# Changing a minibinder against a Streptomyces hemerythrin domain-containing protein

Target, a hemerythrin domain-containing protein from Streptomyces (possibly a single domain of it): MTDRGGYLIAELTADHRALEELLVRLHVANVPRDRRRSADELTVAVVRHTLAEQHHLHPAVRLYVPDGETVVEREARSRTRTESLLEALEGEPPGGAGFRSLLAGLRRAMTEHVREQEELLFPRVTASLATRQLRRLGERVRQDGARARHTADLSPPPTPLAGTAVSLVDRAHLVLTGRTASRPHPHG

Starting binder: MSLFDIDIEGMSPEEVKELLRKLGAAYKDLKEALKVVKDEYDRLVIKFLMYEIEDVMEELEAL

The two are predicted to dock like this:
């Protein structure tokens, strides 16, 4: 039995399994309201997961994994693509072919992300970091997850905030980081 | 080299005190850097290093 002492890796892998369950739930949803709800749940879960990676995985990769800067740049592009697809899903009527097309693209993007991390990146992280480092990072991922659940219920409102032009992805980032979004300077 | 590569088990009390002082100074320097560094990616690395320093200091203080 291999050592599961990569607590960071175990936490991120568990996140992947939870995301996959949410994707299945979204894929099988038949009623438009259920599709919208499942997509929103998935969006919040993806943002939570990618924030954990940005805070606890990517800095470790940049510092300790050979060629880590290139790896993190590739991860950032994957995140951008995934979040763009989630934003497009939010704007797409859930009963139509456009929604199904975006969902297929999202499933492909997320499947590729998971495979690349679990098969390629995570073994390199395990080889490059000390076991107690991995344990401490796993603790921080768990602590951040507990704070996010305690801090806010991110359930989407029954009616979108159409006049605000703020996506659920953006709202999830704001709530989970405790910061206003990094934006160009506000105009007077 | 990770701060977690430091072998603290064999350190004298004087060595522990000096390392704690150096880590505290490094932590303060990183905190000041956060006031001026704007790139979000670089800020995340600085915060990560601060967390690593905190972890090592906690272990040293438990001695």
């Amino acid at each position: 039995m291999t050592d599961r002492g990569g607590y960071l890796i175990a936490e991120l892998t568990a996140d992947h399994r939870a995301l996959e369950e949410l994707l299945v739930r979204l894929h099988v949803a038949n009623v438009p309201r259920d599709r919208r709800r499942s997509a929103d749940e998935l969006t919040v879960a993806v943002v939570r997961h990618t924030l954990a990676e940005q805070h606890h995985l990517h800095p470790a990769v940049r510092l300790y994994v050979p060629d880590g800067e290139t790896v993190v740049e590739r991860e950032a592009r994957s995140r951008t693509r995934t979040e763009s697809l989630l934003e497009a899903l939010e704007g797409e009527p859930p009963g139509g072919a456009g929604f199904r097309s975006l969902l297929a693209g999202l499933r492909r993007a997320m499947t590729e992300h998971v495979r690349e991390q679990e098969e390629l990146l995570f073994p390199r992280v395990t080889a490059s970091l000390a076991t107690r480092q991995l344990r401490r990072l796993g603790e921080r991922v768990r602590q951040d997850g507990a704070r996010a659940r305690h801090t806010a219920d991110l359930s989407p409102p029954p009616t979108p905030l159409a006049g605000t032009a703020v996506s659920l992805v953006d709202r999830a980032h704001l709530v989970l980081t405790g910061r206003t979004a990094s934006r160009p300077h506000p105009h007077g | 080299m990770s701060l977690f590569d430091i072998d603290i088990e064999g350190m004298s009390p004087e060595e522990v005190k000096e390392l704690l002082r150096k880590l505290g100074a490094a932590y303060k320097d990183l905190k000041e850097a956060l006031k001026v560094v704007k790139d979000e990616y670089d800020r995340l690395v600085i915060k990560f290093l601060m967390y690593e320093i905190e972890d090592v200091m906690e272990e040293l203080e438990a001695l």

Every structure and binding outcome here is a computed prediction, not a measurement.

## Tyrosine 51 to asparagine

The starting binder has no reliably modelled placement, so the contacts of Tyr51, in its second helix, are unknown. What does changing it to asparagine do?

The mutant comes out ahead in the prediction and becomes the incumbent, the design that subsequent changes build on. Asn51 lies against the target's Arg140 and hydrogen-bonds to it, including through backbone. A compact polar side chain probably suits this arginine better than a bulky ring.

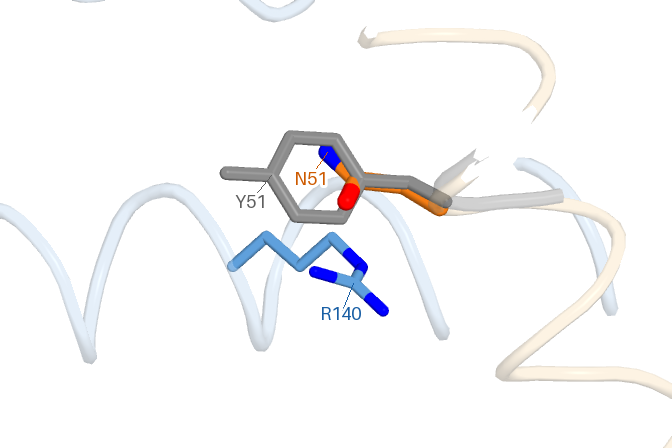
Tyrosine 51 to asparagine beside Arg140, with the old side chain gray, the new one orange and target residues blue. Here and below, any dashes link polar atoms that lie close in one sampled model; a bond that most other predictions lack is treated as absent in the text.

## Leucine 44 to isoleucine, phenylalanine 48 to methionine

In the binder's second helix, Leu44 rests on the target's Gln54 and His55, while Phe48 sits among His56, Pro59, Ala60, Leu63 and Leu137. What happens with isoleucine at 44 and methionine at 48?

The mutant ranks far lower, and the model cannot place it reliably. Flexible methionine may fill the largely nonpolar patch less well than a flat ring, but the isoleucine could also be responsible.

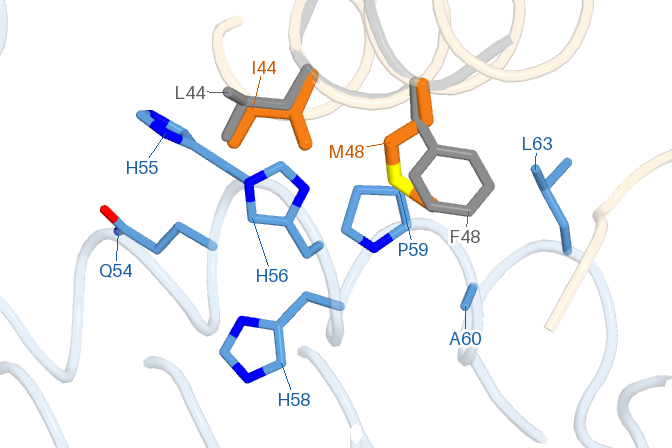
Leucine 44 to isoleucine and phenylalanine 48 to methionine, superimposed on the incumbent near target Gln54, His55, His56, Pro59 and Leu63.

## Glutamate 52 to isoleucine

The binder's Glu52, on the same helix, hydrogen-bonds to the target's Tyr64 and Gln133 and leans on the tyrosine. How does isoleucine fare here?

The change is predicted to be severely damaging, leaving no dependable binding arrangement. Isoleucine's side chain cannot form hydrogen bonds, which suggests that this spot needs a polar partner.

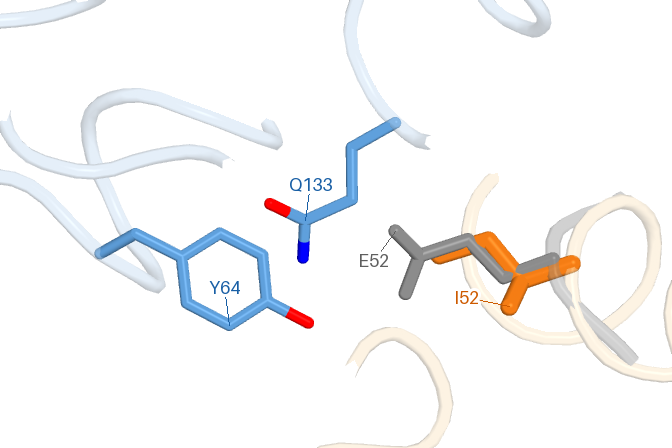
Glutamate 52 to isoleucine, with target Tyr64 and Gln133.

## Glutamate 59 to serine

Near the end of the second helix, the binder's Glu59 forms salt bridges with the target's Arg132 and Arg136. What follows from changing it to serine?

This mutant scores far below the incumbent, and its position on the target becomes uncertain. Serine is polar but short and neutral, so the likely cause is the lost charge pairing.

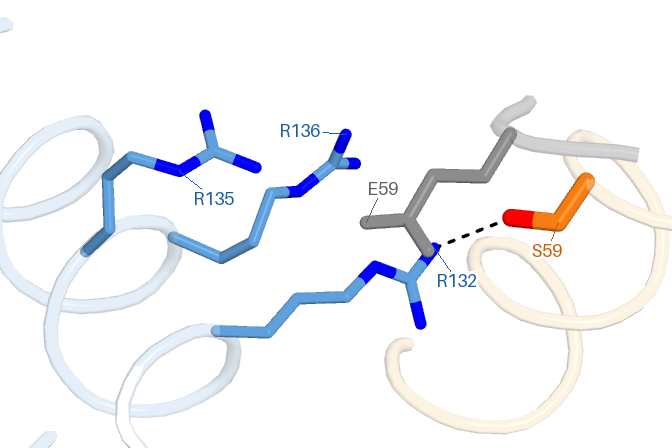
Glutamate 59 to serine near target Arg132, Arg135 and Arg136.

## Glutamate 59 to aspartate

The incumbent still pairs Glu59 with the target's Arg132 and Arg136. What if it becomes aspartate, one carbon shorter?

The change is predicted to be tolerated, with no clear gain, so glutamate stays. Asp59 keeps the same salt bridges, although the binder's Asn51 loses its backbone hydrogen bond with Arg140. Alongside the serine result, this suggests that charge matters more here than exact length.

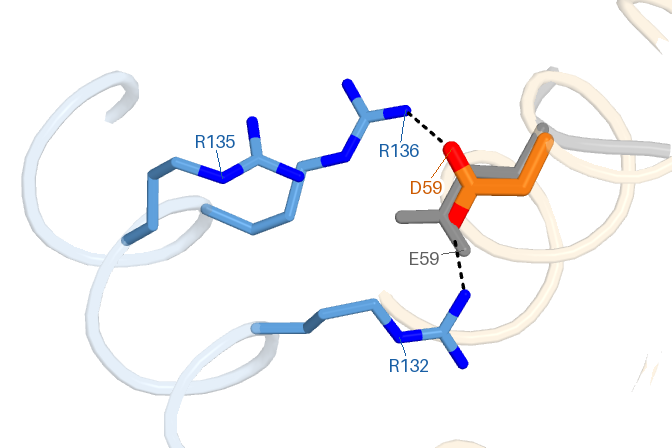
Glutamate 59 to aspartate near target Arg132, Arg135 and Arg136.

## Alanine 26 to serine, valine 45 to isoleucine

Ala26, in the binder's first helix, makes no lasting contact with the target. Val45, in the second, nestles against the target's Pro59, Arg62 and Leu63. What do serine at 26 and isoleucine at 45 do together?

The mutant is superior by the score, and both changes carry forward. Ser26 stays off the interface, and Ile45 touches the same residues as valine. Its extra carbon may fill the space more snugly, though neither change is tested alone.

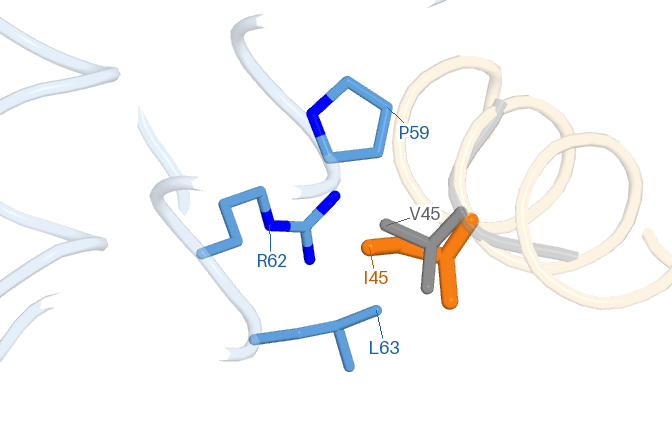
Valine 45 to isoleucine beside target Pro59, Arg62 and Leu63.

## Leucine 19 to methionine

The binder's Leu19 lies in the first helix, without a regular partner on the target. Does changing it to methionine matter?

The two designs rank about level, and leucine is retained. Met19 does not engage the target either. Elsewhere, the binder's Leu44 gains contact with His55, while its Asp42 loses a salt bridge to Arg62. A conservative swap away from the interface plausibly has little influence.

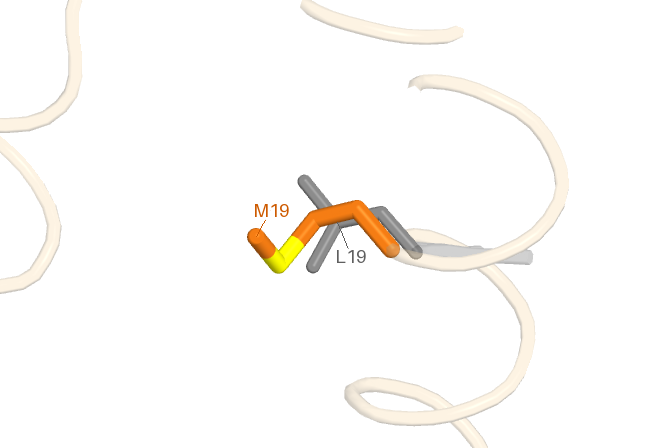
Leucine 19 to methionine, with no target residue near enough to draw.

## Serine 2 to asparagine, phenylalanine 4 to methionine, leucine 44 to tyrosine, asparagine 51 to glutamine

In the binder's opening loop, Ser2 touches the target's Tyr64, and Phe4 lies against Arg132, Gln133 and Arg136, with a backbone hydrogen bond to Arg132. Leu44 only grazes Gln54, His55 and Pro59, while Asn51 bonds to Arg140. How do these four changes fare together?

The mutant comes out far behind in the prediction, with no trustworthy placement. Losing the loop's ring or lengthening the amide at 51 could each disturb the fit, but no single change can be blamed.

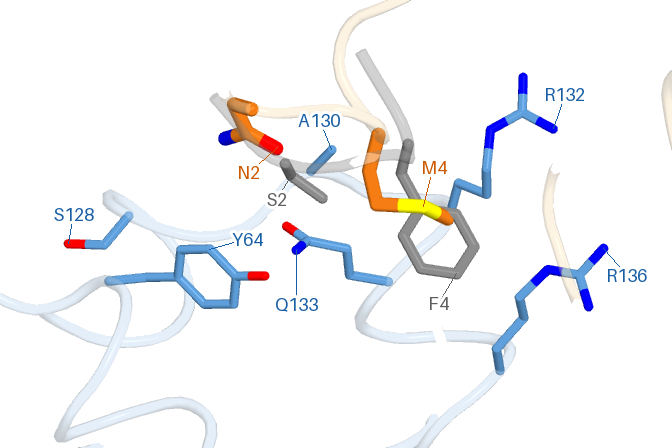
Serine 2 to asparagine and phenylalanine 4 to methionine near target Tyr64, Arg132, Gln133 and Arg136.

## Asparagine 51 to tryptophan

The binder's Asn51 rests on the target's Arg140 and hydrogen-bonds to it. What is the effect of tryptophan here?

The mutant is inferior by the score. Trp51 spreads across Arg136, Leu137 and Arg140 but gives up asparagine's hydrogen bonds. The binder's Glu54 and Asp55 also lose their salt bridges to Arg140, and Phe4 its backbone bond to Arg132. Broader packing apparently cannot repay those polar losses, consistent with the earlier preference for asparagine over tyrosine.

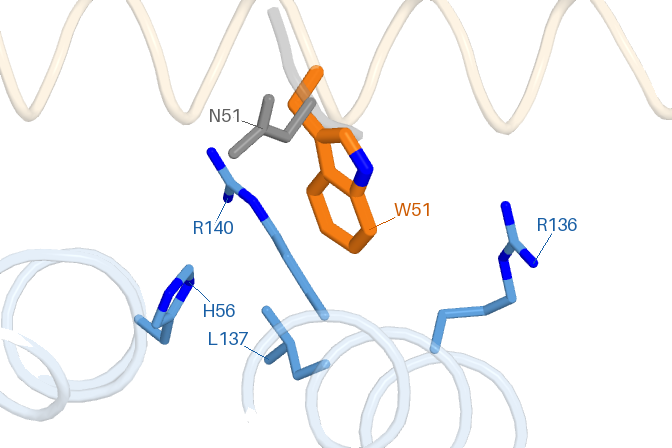
Asparagine 51 to tryptophan among target His56, Arg136, Leu137 and Arg140.

## Phenylalanine 4 to tyrosine, asparagine 51 to aspartate

The binder's Phe4 lies along the target's Arg132, Gln133 and Arg136, and Asn51 bonds to Arg140. What comes of adding a hydroxyl to the first and making the second acidic?

The pair is predicted to be highly damaging, and no convincing complex emerges. Aspartate might seem a natural partner for arginine, but it would sit near the binder's acidic Glu52, Glu54 and Asp55. That crowding of charge or the added hydroxyl could be at fault.

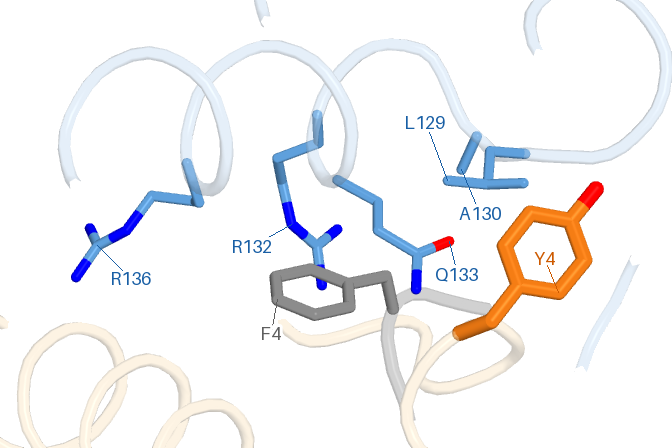
Phenylalanine 4 to tyrosine, superimposed on the incumbent near target Arg132, Gln133 and Arg136.

## Glutamate 59 to tyrosine

The binder's Glu59 bridges to the target's Arg132 and Arg136. Aromatic rings can also associate with arginine, so how does tyrosine compare?

It ranks much lower, and the model no longer settles on a placement. Both neutral replacements fare badly while aspartate is tolerated, pointing to a need for negative charge.

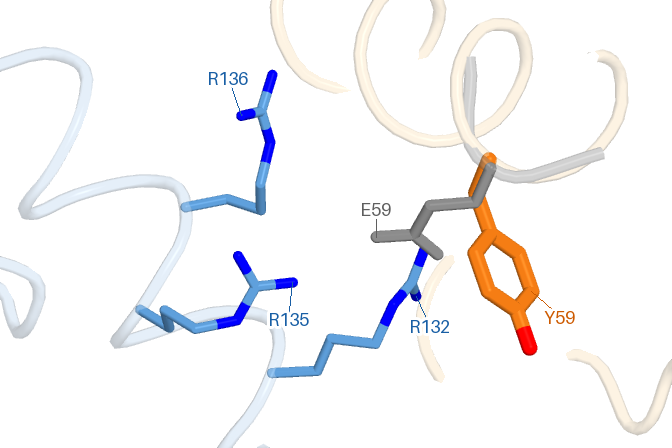
Glutamate 59 to tyrosine near target Arg132, Arg135 and Arg136.

## Tyrosine 41 to lysine

Early in the second helix, the binder's Tyr41 touches the target's Pro184 and makes a backbone hydrogen bond with Arg62. What does lysine do in its place?

The change is predicted to be advantageous and joins the incumbent. Lys41 gives up Pro184 but keeps the backbone bond, lies along Arg62 and forms a salt bridge with the target's Glu69. That charge pairing probably helps. The binder's Lys47 also no longer sits near the similarly charged Arg179.

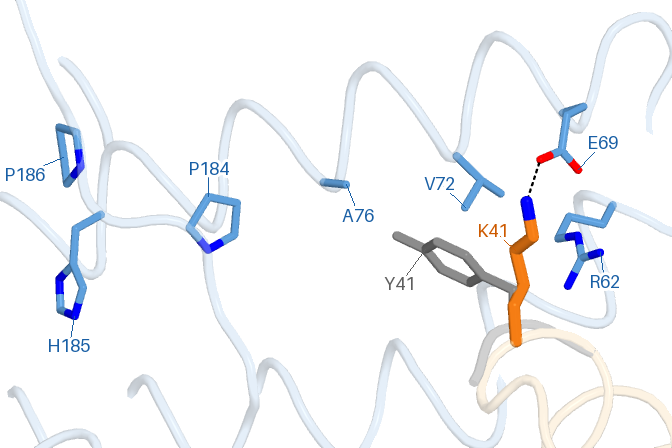
Tyrosine 41 to lysine, with target residues including Arg62, Glu69 and Pro184.

## Phenylalanine 4 to tyrosine, lysine 41 to leucine, phenylalanine 48 to tyrosine, asparagine 51 to glutamine

The binder's Phe4 meets the target's Arg132 and Gln133, Lys41 engages Arg62 and Glu69, Phe48 occupies the patch around Pro59 and Leu63, and Asn51 bonds to Arg140. What happens when all four change?

The mutant scores far below the incumbent. The binder shifts on the target, none of the new residues holds a consistent contact, and the binder's Glu54 loses its salt bridge to Arg140. Removing lysine's charge or putting a hydroxyl into the nonpolar patch may contribute, but the effects cannot be separated.

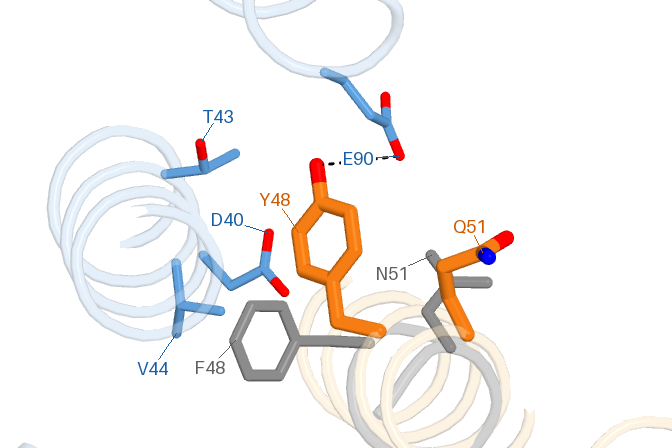
Phenylalanine 48 to tyrosine and asparagine 51 to glutamine in the superimposed binders, with target Asp40, Thr43, Val44 and Glu90.

## Phenylalanine 4 to tryptophan, phenylalanine 48 to serine, glutamate 52 to valine, glutamate 58 to tryptophan

The binder's Phe4 contacts the target's Arg132 and Gln133, and Phe48 covers the nonpolar patch. Glu52 hydrogen-bonds to Tyr64 and Gln133, while Glu58, further along that helix, pairs with Arg136. How does this combination fare?

It falls far behind in the prediction and cannot be positioned with confidence. Valine at 52 resembles the isoleucine that is damaging alone, so it might suffice, though the other changes also remove a ring and a charge from interface positions.

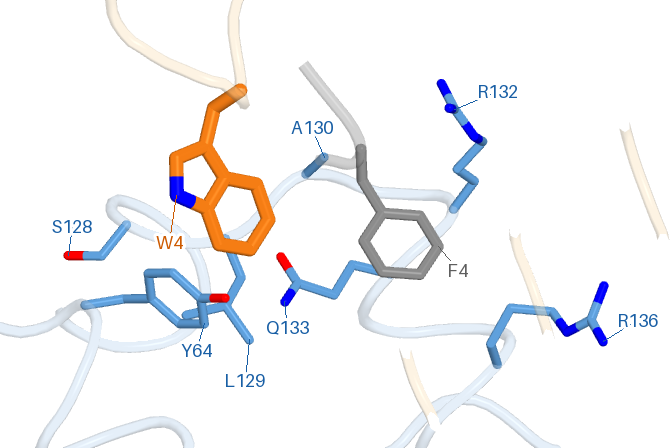
Phenylalanine 4 to tryptophan, superimposed on the incumbent near target Tyr64, Arg132, Gln133 and Arg136.

## Isoleucine 45 to proline

The binder's Ile45 fits against the target's Pro59, Arg62 and Leu63. What does proline, also nonpolar, do here?

The mutant is greatly inferior by the score. Pro45 keeps no stable target contact, the binder's Lys41 loses its backbone bond to Arg62, and Leu49 leaves Leu63, although Leu44 gains contact with His55. Proline lacks the backbone hydrogen that a helix uses for bonding, so it probably distorts this stretch.

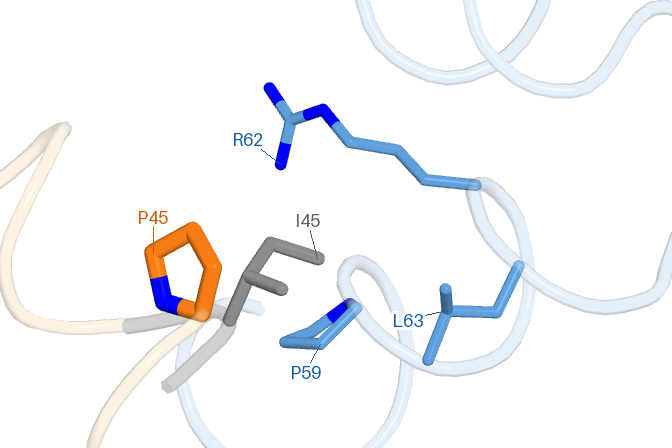
Isoleucine 45 to proline beside target Pro59, Arg62 and Leu63.

## Lysine 17 to glutamate, alanine 25 to valine, lysine 47 to glutamine, leucine 49 to lysine

The binder's Lys17 and Ala25, in the first helix, and Lys47, in the second, have no persistent target contacts. Its Leu49 rests on the target's Leu63. What do these four changes yield?

The mutant ranks higher, and all four are kept. Lys49 still lies against Leu63, presumably through its carbon chain, the other three remain off the interface, and the binder's Leu44 gains contact with His55. These contacts do not clearly explain the gain.

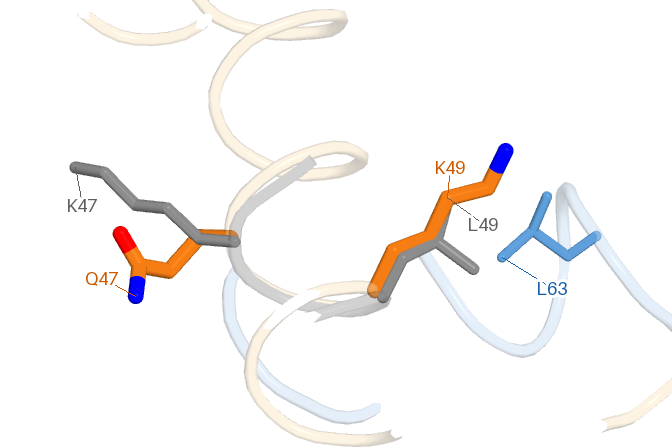
Lysine 47 to glutamine and leucine 49 to lysine, with target Leu63.

## What this target wants from a binder

That last mutant is the best overall, scoring far above the start with a confidently predicted interface.

Final binder: MSLFDIDIEGMSPEEVEELLRKLGVSYKDLKEALKVVKDEKDRLIIQFKMNEIEDVMEELEAL

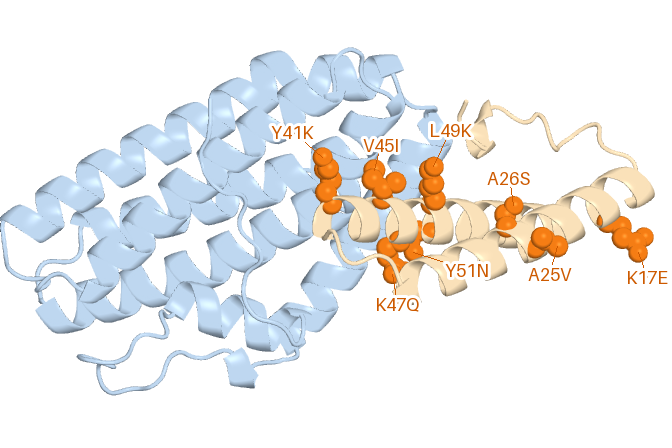
The final complex, with the target pale blue, the binder pale orange and side chains that differ from the start as orange spheres.

The predictions favor an intact second helix with a nonpolar center. The binder's Leu44, Ile45 and Phe48 cover the target's helical surface from Gln54 to Leu63, while Phe4 in the loop lies against Arg132 and Gln133. Every mutant replacing either phenylalanine ranks far lower, though always with other changes present.

Around that center, the predictions favor matched polar side chains: lysine at binder position 41 for the target's Glu69, asparagine at 51 for Arg140, glutamate at 52 for Tyr64 and Gln133, and either acid at 59 for Arg132 and Arg136. The binder's Glu40, Glu54, Asp55 and Glu58 add salt bridges to the target's arginines, but are not tested individually.

They disfavor proline at 45, large rings at 51, a nonpolar residue at 52 and loss of the negative charge at 59.